Scientist: The surface this nanobody covers is made of two helices, a strand and nearby loops on a VRR-NUC domain-containing protein from Bacillota.

The target is: MLEKDIEKFLNDNIKKLGGRSYKFVSPGNSGVPDRIIFLPGGRIYFVELKTKKGRPSALQKLQRRRFKELGHEVYLLYGMEDVKVFLNGIT

The starting nanobody is: QVQLQESGGGLVQAGGSLRLSCTTSGRTFFLLVISWFRQAPGEEREFVGAIRLSDGSTYYADSVKGRFTISRDNAKNTFYLQMNSLKTEDTAVYYCAARKSGDYDDTEGVNYWGQGTQVTVSS

The predicted pose of the binder on its target:
């Protein structure tokens, strides 16, 4: 299963919840989360996607720590099953 | 929030066995991983093992692989660390940790820690 398949599954389900999922890019700041997700009611989530065998890079780990220090959780999701747990929790 | 309560620690002779429990309560449906860490005096917290809640996959540090086993009892909201063939170097405070992230072996990604339970292995 490719990371793009997991990403499509996530994005499709965010649309069903009335939200928007955008690729999160910060030029010059490697390792930021893959996606920023907006949901009705002013809810925002940062998500990092991996295949079941994927691993975060050192820069991704550093950025997740930085986000968390500022009060922002980065949801690191391994495969479709982790994405399903995440989606259930935000419903 | 989420509360974690460890129990089952104690004194055991080398070669013996002990089972630790971690009971979870609160808003647990966001949780992706339950991990166990341990800390000997003067050392940093060391990864022991983890269970991924979405599919039950388990992971172990090399130092405990084959000797320790993680399991869960969903009806009791409890996770177990079965420790067999204990060695004096297993002496530590053992911590249950809960994570909203799917990563499992670092302390920075832990969202909730238990209070810890002491395991002492005597020769």
């Amino acid at each position: 299963m490719l990371e793009k398949d997991i990403e499509k599954f996530l994005n499709d389900n965010i649309k069903k919840l009335g939200g928007r999922s955008y690729k999160f890019v910060s030029p010059g700041n490697s390792g930021v989360p893959d996606r920023i997700i907006f949901l009705p009611g002013g809810r925002i989530y940062f998500v990092e996607l991996k295949t079941k065998k994927g691993r975060p890079s050192a820069l991704q780990k550093l950025q997740r720590r930085r986000f968390k220090e500022l009060g922002h959780e980065v949801y690191l999701l391994y495969g479709m099953e982790d994405v399903k747990v995440f989606l259930n929790g935000i419903t | 929030q989420v509360q974690l309560q460890e129990s089952g620690g104690g004194l055991v002779q080398a070669g013996g066995s002990l089972r630790l429990s971690c009971t979870t309560s609160g808003r647990t449906f966001f949780l992706l991983v339950i991990s166990w860490f341990r800390q000997a005096p003067g050392e940093e917290r060391e990864f022991v093992g983890a269970i991924r809640l979405s599919d039950g996959s388990t992971y172990y540090a090399d130092s405990v692989k084959g000797r320790f086993t993680i399991s869960r009892d969903n009806a009791k909201n409890t996770f177990y660390l079965q420790m067999n063939s204990l060695k004096t170097e297993d002496t530590a405070v053992y911590y249950c940790a809960a994570r909203k992230s799917g990563d499992y072996d670092d302390t920075e990604g832990v969202n909730y820690w238990g209070q810890g339970t002491q395991v002492t292995v005597s020769s």

How should I read the comparisons?

Colleague: Every structure and binding effect here is computed, not measured. Numbering runs sequentially along each chain, with no antibody scheme. Each swap is in the binder, and each design is compared with the best so far, the working design.

Scientist: In CDR3, Gly102 makes a backbone-to-backbone hydrogen bond with target Leu76. What does Gly102Asn do?

Colleague: Predicted affinity is far lower, and no reliable pose emerges. There may be little room for a side chain where the backbones meet.

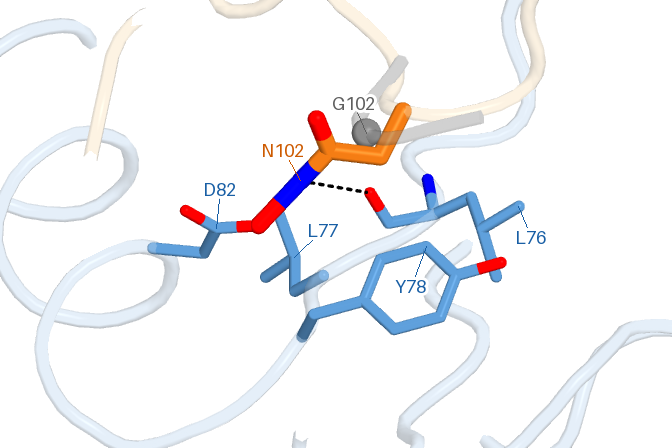
Gly102Asn is shown with the old residue gray, the new one orange, and target Leu76, Leu77, Tyr78 and Asp82 blue. Dashes in these pictures mark polar contacts in a single prediction; some don't hold up in repeat predictions, and the text doesn't count them.

Scientist: And Gly102Met, at the same contact?

Colleague: Predicted affinity is lower, with the placement again uncertain. Flexible, nonpolar methionine loses as polar asparagine does, which suggests a problem of space or backbone shape. Glycine stays.

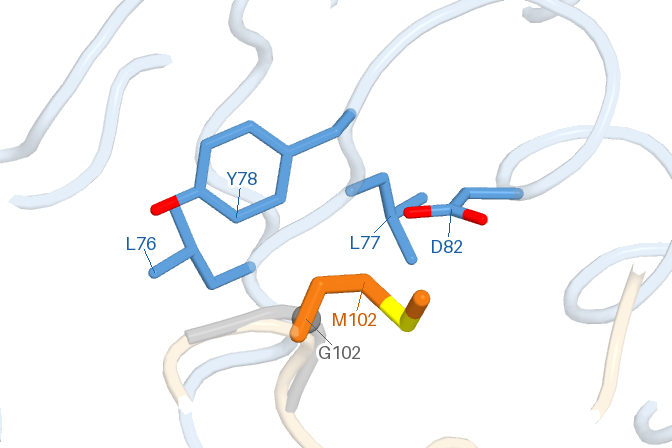
Gly102Met appears with target Leu76, Leu77, Tyr78 and Asp82.

Scientist: Phe30 in CDR1 rests on target Gly89 and Ile90. In CDR3, Asp103 salt-bridges target Arg64 and touches Leu76, while Gly109 grazes target Lys68. What about Phe30Leu+Asp103Phe+Gly109Phe?

Colleague: Predicted affinity is higher, and this becomes the working design. Leu30 meets target Tyr75, Phe86 and Gly89, Phe103 meets target Arg55 and Pro56, and Phe109 lies against target Lys61, Arg64 and Arg65. A ring on the carbon stems of those helix side chains may help, but no swap is isolated.

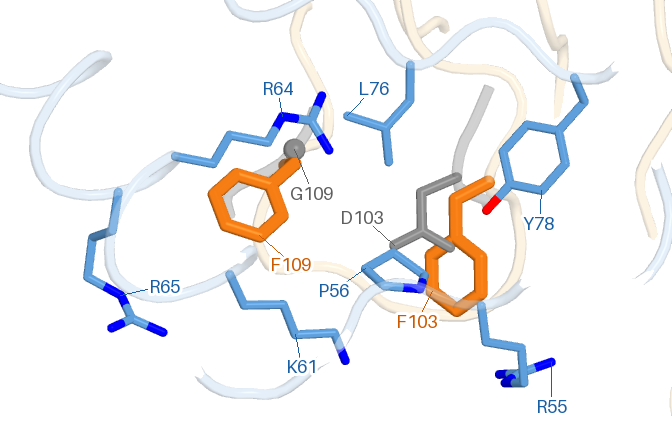
Asp103Phe and Gly109Phe are drawn with target Arg55, Pro56, Lys61, Arg64 and Arg65.

Scientist: Leu32 in CDR1 sits against target Asp82 and Val85. How does Leu32Ile fare?

Colleague: It has lower predicted affinity. Without a dependable pose, contacts cannot explain why, though isoleucine branches nearer the backbone and may fit this helix less well.

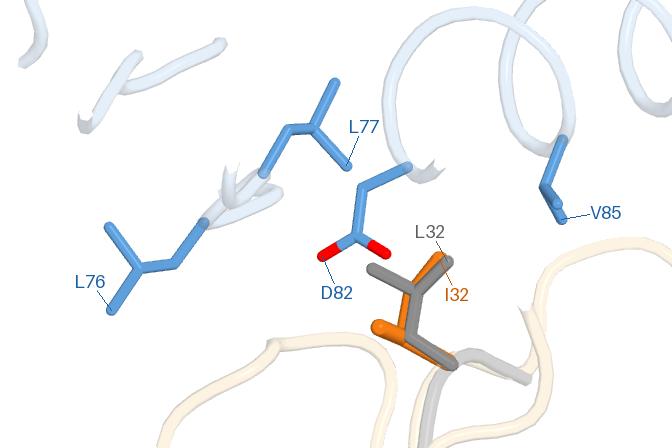
Leu32Ile appears with target Asp82 and Val85.

Scientist: Take Leu30Gly+Phe103Arg+Phe109Tyr. The outgoing residues touch the target around Tyr75, Arg55 and Arg64, respectively.

Colleague: Predicted affinity comes out higher, so all three carry forward. The pose shifts: Gly30 only brushes target Val85 and Gly89, Arg103 lies on target Tyr78, and Tyr109 on target Arg64 and Leu76. Binder Ser101 gains contact with target Tyr75 and a hydrogen bond to the Leu76 backbone. In CDR2, Arg52 leaves target Tyr78 and Ser54 leaves target Asp82. With so much moving, no single swap earns the credit.

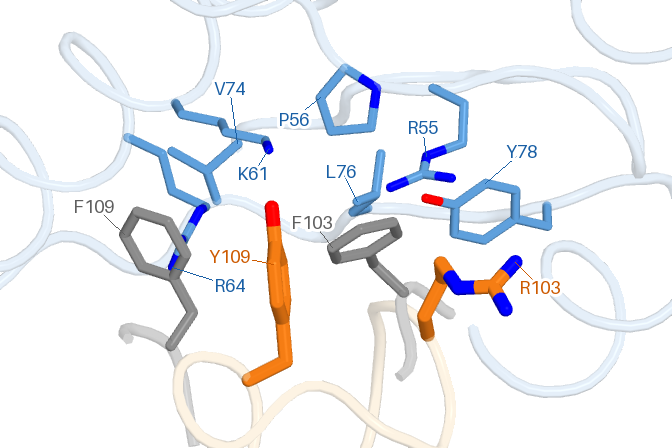
Phe103Arg and Phe109Tyr are shown with target Arg64, Leu76 and Tyr78.

Scientist: Binder Leu32 still touches target Asp82 and Val85. What does Leu32Ile do in this setting?

Colleague: Here predicted affinity is far lower. Ile32 keeps target Val85 but loses Asp82, so leucine's shape seems better suited to spanning both.

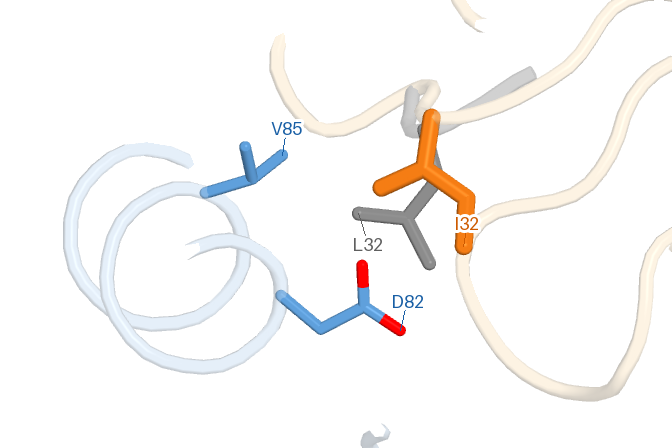
Leu32Ile is drawn with target Asp82 and Val85.

Scientist: What if Tyr109Arg replaces the ring lying on target Arg64 and Leu76?

Colleague: The result is much lower predicted affinity, with no trustworthy pose. A positive charge is probably unwelcome beside a helix rich in arginine and lysine.

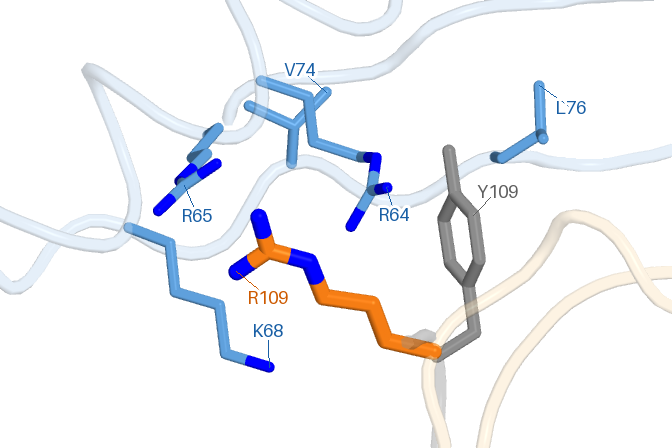
Tyr109Arg is laid onto the earlier design's pose, with target Arg64, Arg65 and Lys68.

Scientist: How about Gly102Ser+Arg103Phe+Tyr109Trp? That involves the backbone bond to target Leu76, the contact with target Tyr78 and the ring on target Arg64.

Colleague: Predicted affinity is far lower, and the binder has no clear placement. Losing Gly102 could be enough, judging by the single swaps there, so this says little about tryptophan itself.

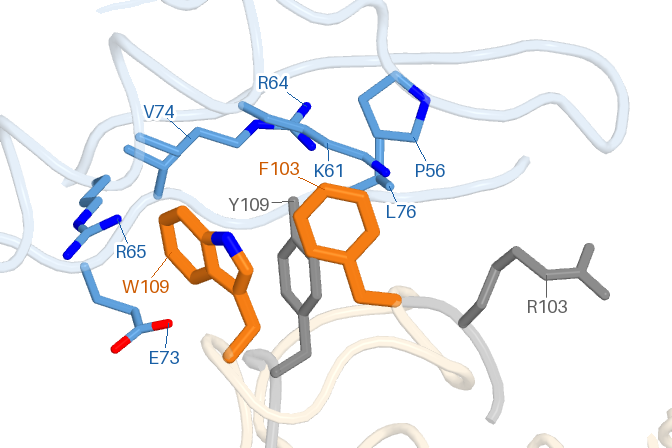
Tyr109Trp and Arg103Phe appear with target Pro56, Arg64, Arg65 and Leu76.

Scientist: And Tyr109Glu, putting an acid where the ring meets target Arg64 and Leu76?

Colleague: That gives far lower predicted affinity and no settled pose. A complementary charge apparently cannot replace the ring's broad packing surface.

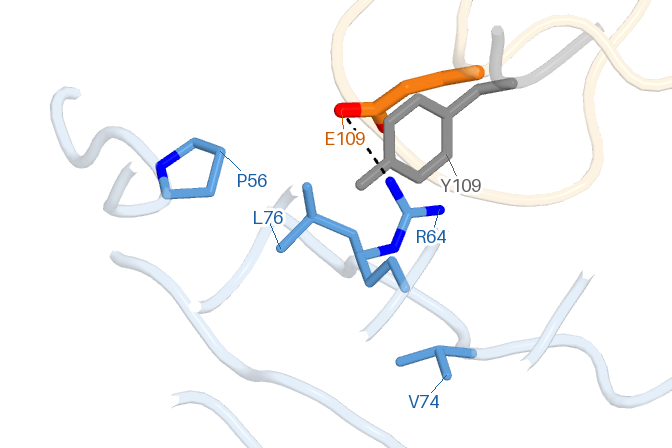
Tyr109Glu is shown with target Arg64, Val74 and Leu76.

Scientist: Binder Gly30 skims target Val85 and Gly89, binder Lys100 leans on target Tyr75, and binder Gly102 pairs with target Leu76. What comes of Gly30Phe+Lys100Phe+Gly102Glu?

Colleague: Predicted affinity ends up much lower. The pose is too uncertain to read contacts from. Replacing Gly102 is again a suspect, though the other swaps may contribute.

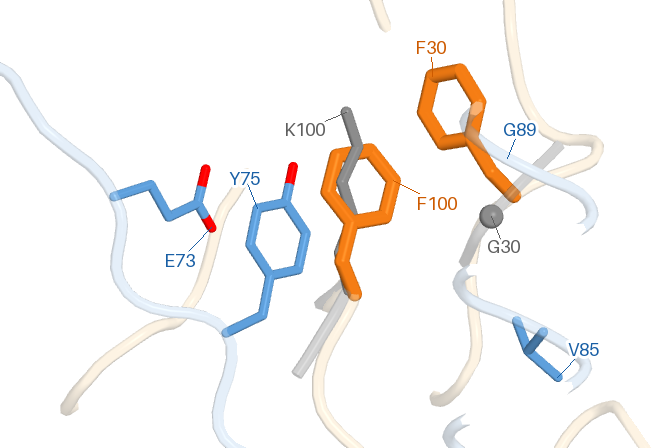
Gly30Phe and Lys100Phe are laid onto the earlier design's pose, with target Glu73, Tyr75, Val85 and Gly89.

Scientist: Tyr109Phe removes just the hydroxyl from the ring on target Arg64 and Leu76. What happens?

Colleague: Predicted affinity is far higher, making this the working design. Phe109 lies across target Arg64, Arg65 and Lys68, and binder Ser101 gains a hydrogen bond to that Arg64. Without the hydroxyl, the ring probably settles better along the helix. The earlier gain with tyrosine may therefore have come despite it.

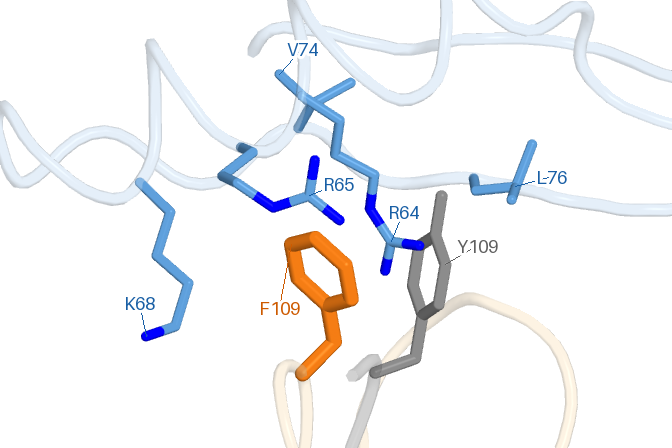
Tyr109Phe is drawn with target Arg64, Arg65, Lys68 and Leu76.

Scientist: With that ring on target Arg64, Arg65 and Lys68, what does Phe109Lys do?

Colleague: It leaves predicted affinity far lower, without a reliable pose. Like arginine, lysine removes the ring and likely adds repulsion.

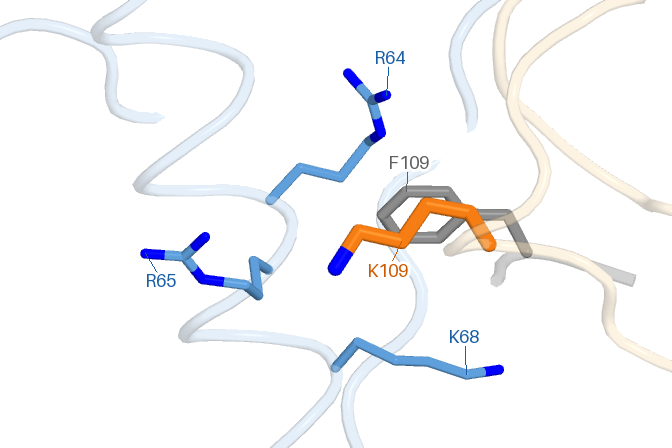
Phe109Lys appears with target Arg64, Arg65 and Lys68.

Scientist: Next door, binder Glu108 packs against and salt-bridges target Arg65, while its backbone hydrogen-bonds to target Lys68. What about Glu108Asp?

Colleague: Predicted affinity is much lower. Asp108 keeps only the backbone bond. Binder Phe109 trades target Arg65 and Lys68 for Leu76, and binder Ser101 loses its bond to target Arg64. One carbon shorter, the acid seems unable to reach its partner, which may unsettle the loop.

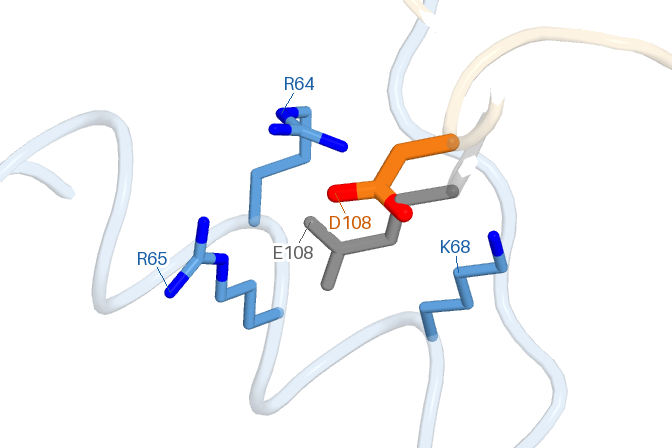
Glu108Asp is shown with target Arg64, Arg65 and Lys68.

Scientist: Consider Ser101Ile+Gly102Ile+Phe109Tyr. Ser101 hydrogen-bonds to target Arg64 and the backbones of Val74 and Leu76, and lies against target Tyr75 and Leu76. Gly102 pairs with that strand, and Phe109 covers the basic helix.

Colleague: This design has far lower predicted affinity and no dependable placement. It removes serine's hydroxyl, probably crowds the strand, and restores a tyrosine already disfavored on its own. Their shares cannot be separated.

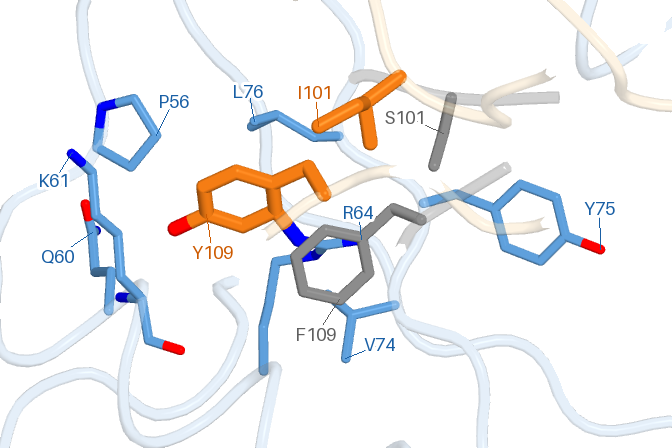
Ser101Ile and Phe109Tyr are drawn with target Arg64, Val74, Tyr75 and Leu76.

Scientist: What does Phe109Gln do to the contact with target Arg64, Arg65 and Lys68?

Colleague: Predicted affinity is lower. Gln109 only grazes target Arg64, Val74 and Leu76, and binder Ser101 loses its bond to that arginine. Binder Arg27 and Arg103 gain hydrogen bonds to the backbones of target Thr91 and Gly54, respectively, but these apparently do not repay the lost packing.

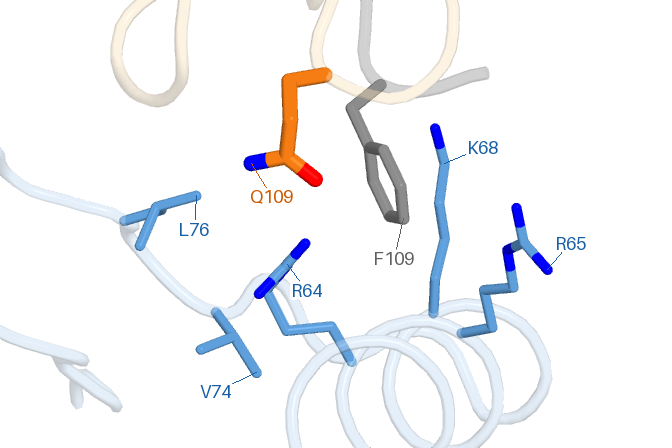
Phe109Gln appears with target Arg64, Arg65, Lys68, Val74 and Leu76.

Scientist: Binder Arg103 rests on target Tyr78, close to target Arg55. How does Arg103Asp compare?

Colleague: Its predicted affinity is higher, and the swap is kept. Asp103, the starting residue, again salt-bridges target Arg64 and touches Leu76. Exchanging repulsion for attraction likely explains the gain, even though binder Arg99 now sits near target Arg64 and binder Ser101 loses contact with target Tyr75.

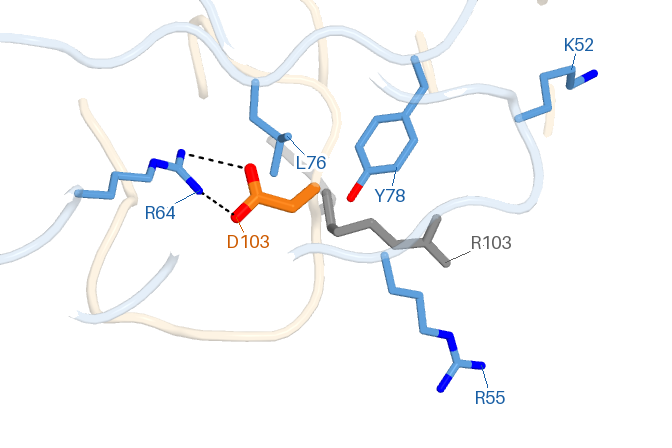
Arg103Asp is shown with target Arg55, Arg64, Leu76 and Tyr78.

Scientist: And Phe29Asn+Ser101Tyr+Asn111Lys? Phe29 in CDR1 brushes target Asn88 and Gly89. In CDR3, Ser101 bonds to target Arg64, Val74 and Leu76, and Asn111 to target Glu73.

Colleague: Predicted affinity is lower. Asn29 remains peripheral, Tyr101 hydrogen-bonds to target Glu73 and packs against it and Tyr75, and Lys111 salt-bridges the same glutamate. These contacts may be worth less than serine's lost hydrogen bonds, though the swaps are not separated.

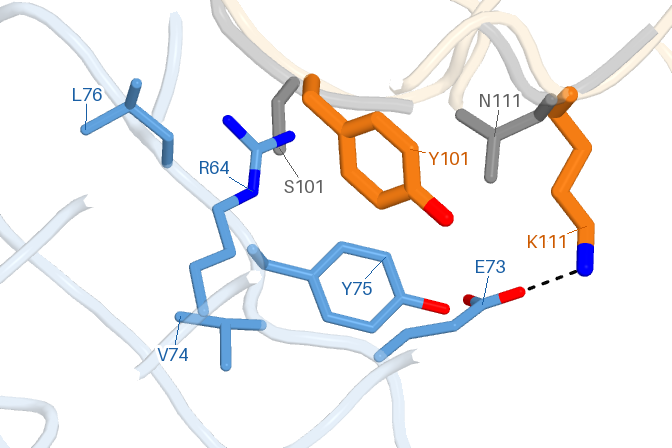
Ser101Tyr and Asn111Lys are drawn with target Arg64, Glu73, Tyr75 and Leu76.

Scientist: Ser54 in CDR2 now touches target Glu81 and hydrogen-bonds to target Asp82. With Lys100 on target Tyr75 and Phe109 on the basic helix, what does Ser54Lys+Lys100Phe+Phe109Asp give?

Colleague: Much lower predicted affinity, and no clear pose. Both new charges look complementary to the target, but losing the ring at 109 plausibly outweighs that, as the glutamate there suggests. The other swaps could also cost something.

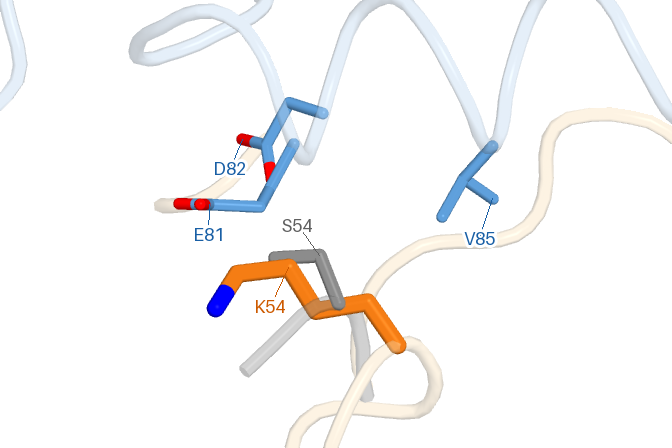
Ser54Lys appears with target Glu81, Asp82 and Val85.

Scientist: Which design ranks highest overall?

Colleague: The working design left by Arg103Asp. It differs from the start by Phe30Gly+Gly109Phe, with far higher predicted affinity and a confidently modelled interface.

Its sequence is: QVQLQESGGGLVQAGGSLRLSCTTSGRTFGLLVISWFRQAPGEEREFVGAIRLSDGSTYYADSVKGRFTISRDNAKNTFYLQMNSLKTEDTAVYYCAARKSGDYDDTEFVNYWGQGTQVTVSS

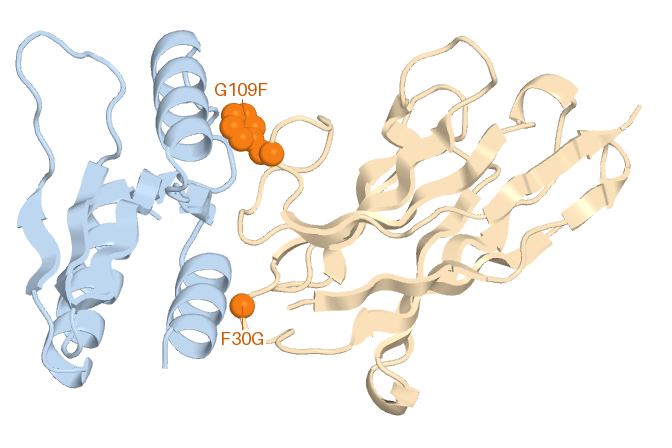
The whole final complex shows the target pale blue, the binder pale orange and the side chains that differ from the start as orange spheres.

Scientist: So what does this target want from a binder?

Colleague: The predictions favor a CDR3 lying close along the target strand, with Gly102 and Ser101 hydrogen-bonded to the backbone of target Leu76. Against the basic helix, they favor the plain aromatic ring of Phe109 and two acids, Asp103 for target Arg64 and the longer Glu108 for target Arg65. On the other helix they prefer Leu32 against target Asp82 and Val85.

Supporting contacts, not examined by single swaps, join binder Arg52 and Ser54 to target Asp82, binder Asp55 to target Lys52, binder Lys100 to target Tyr75, and binder Asn111 to target Glu73. Binder position 30 appears to need no side chain.

The predictions argue against a side chain at binder position 102, isoleucine at 32, arginine at 103, a shorter acid at 108, and a charged, polar or hydroxyl-bearing residue at 109.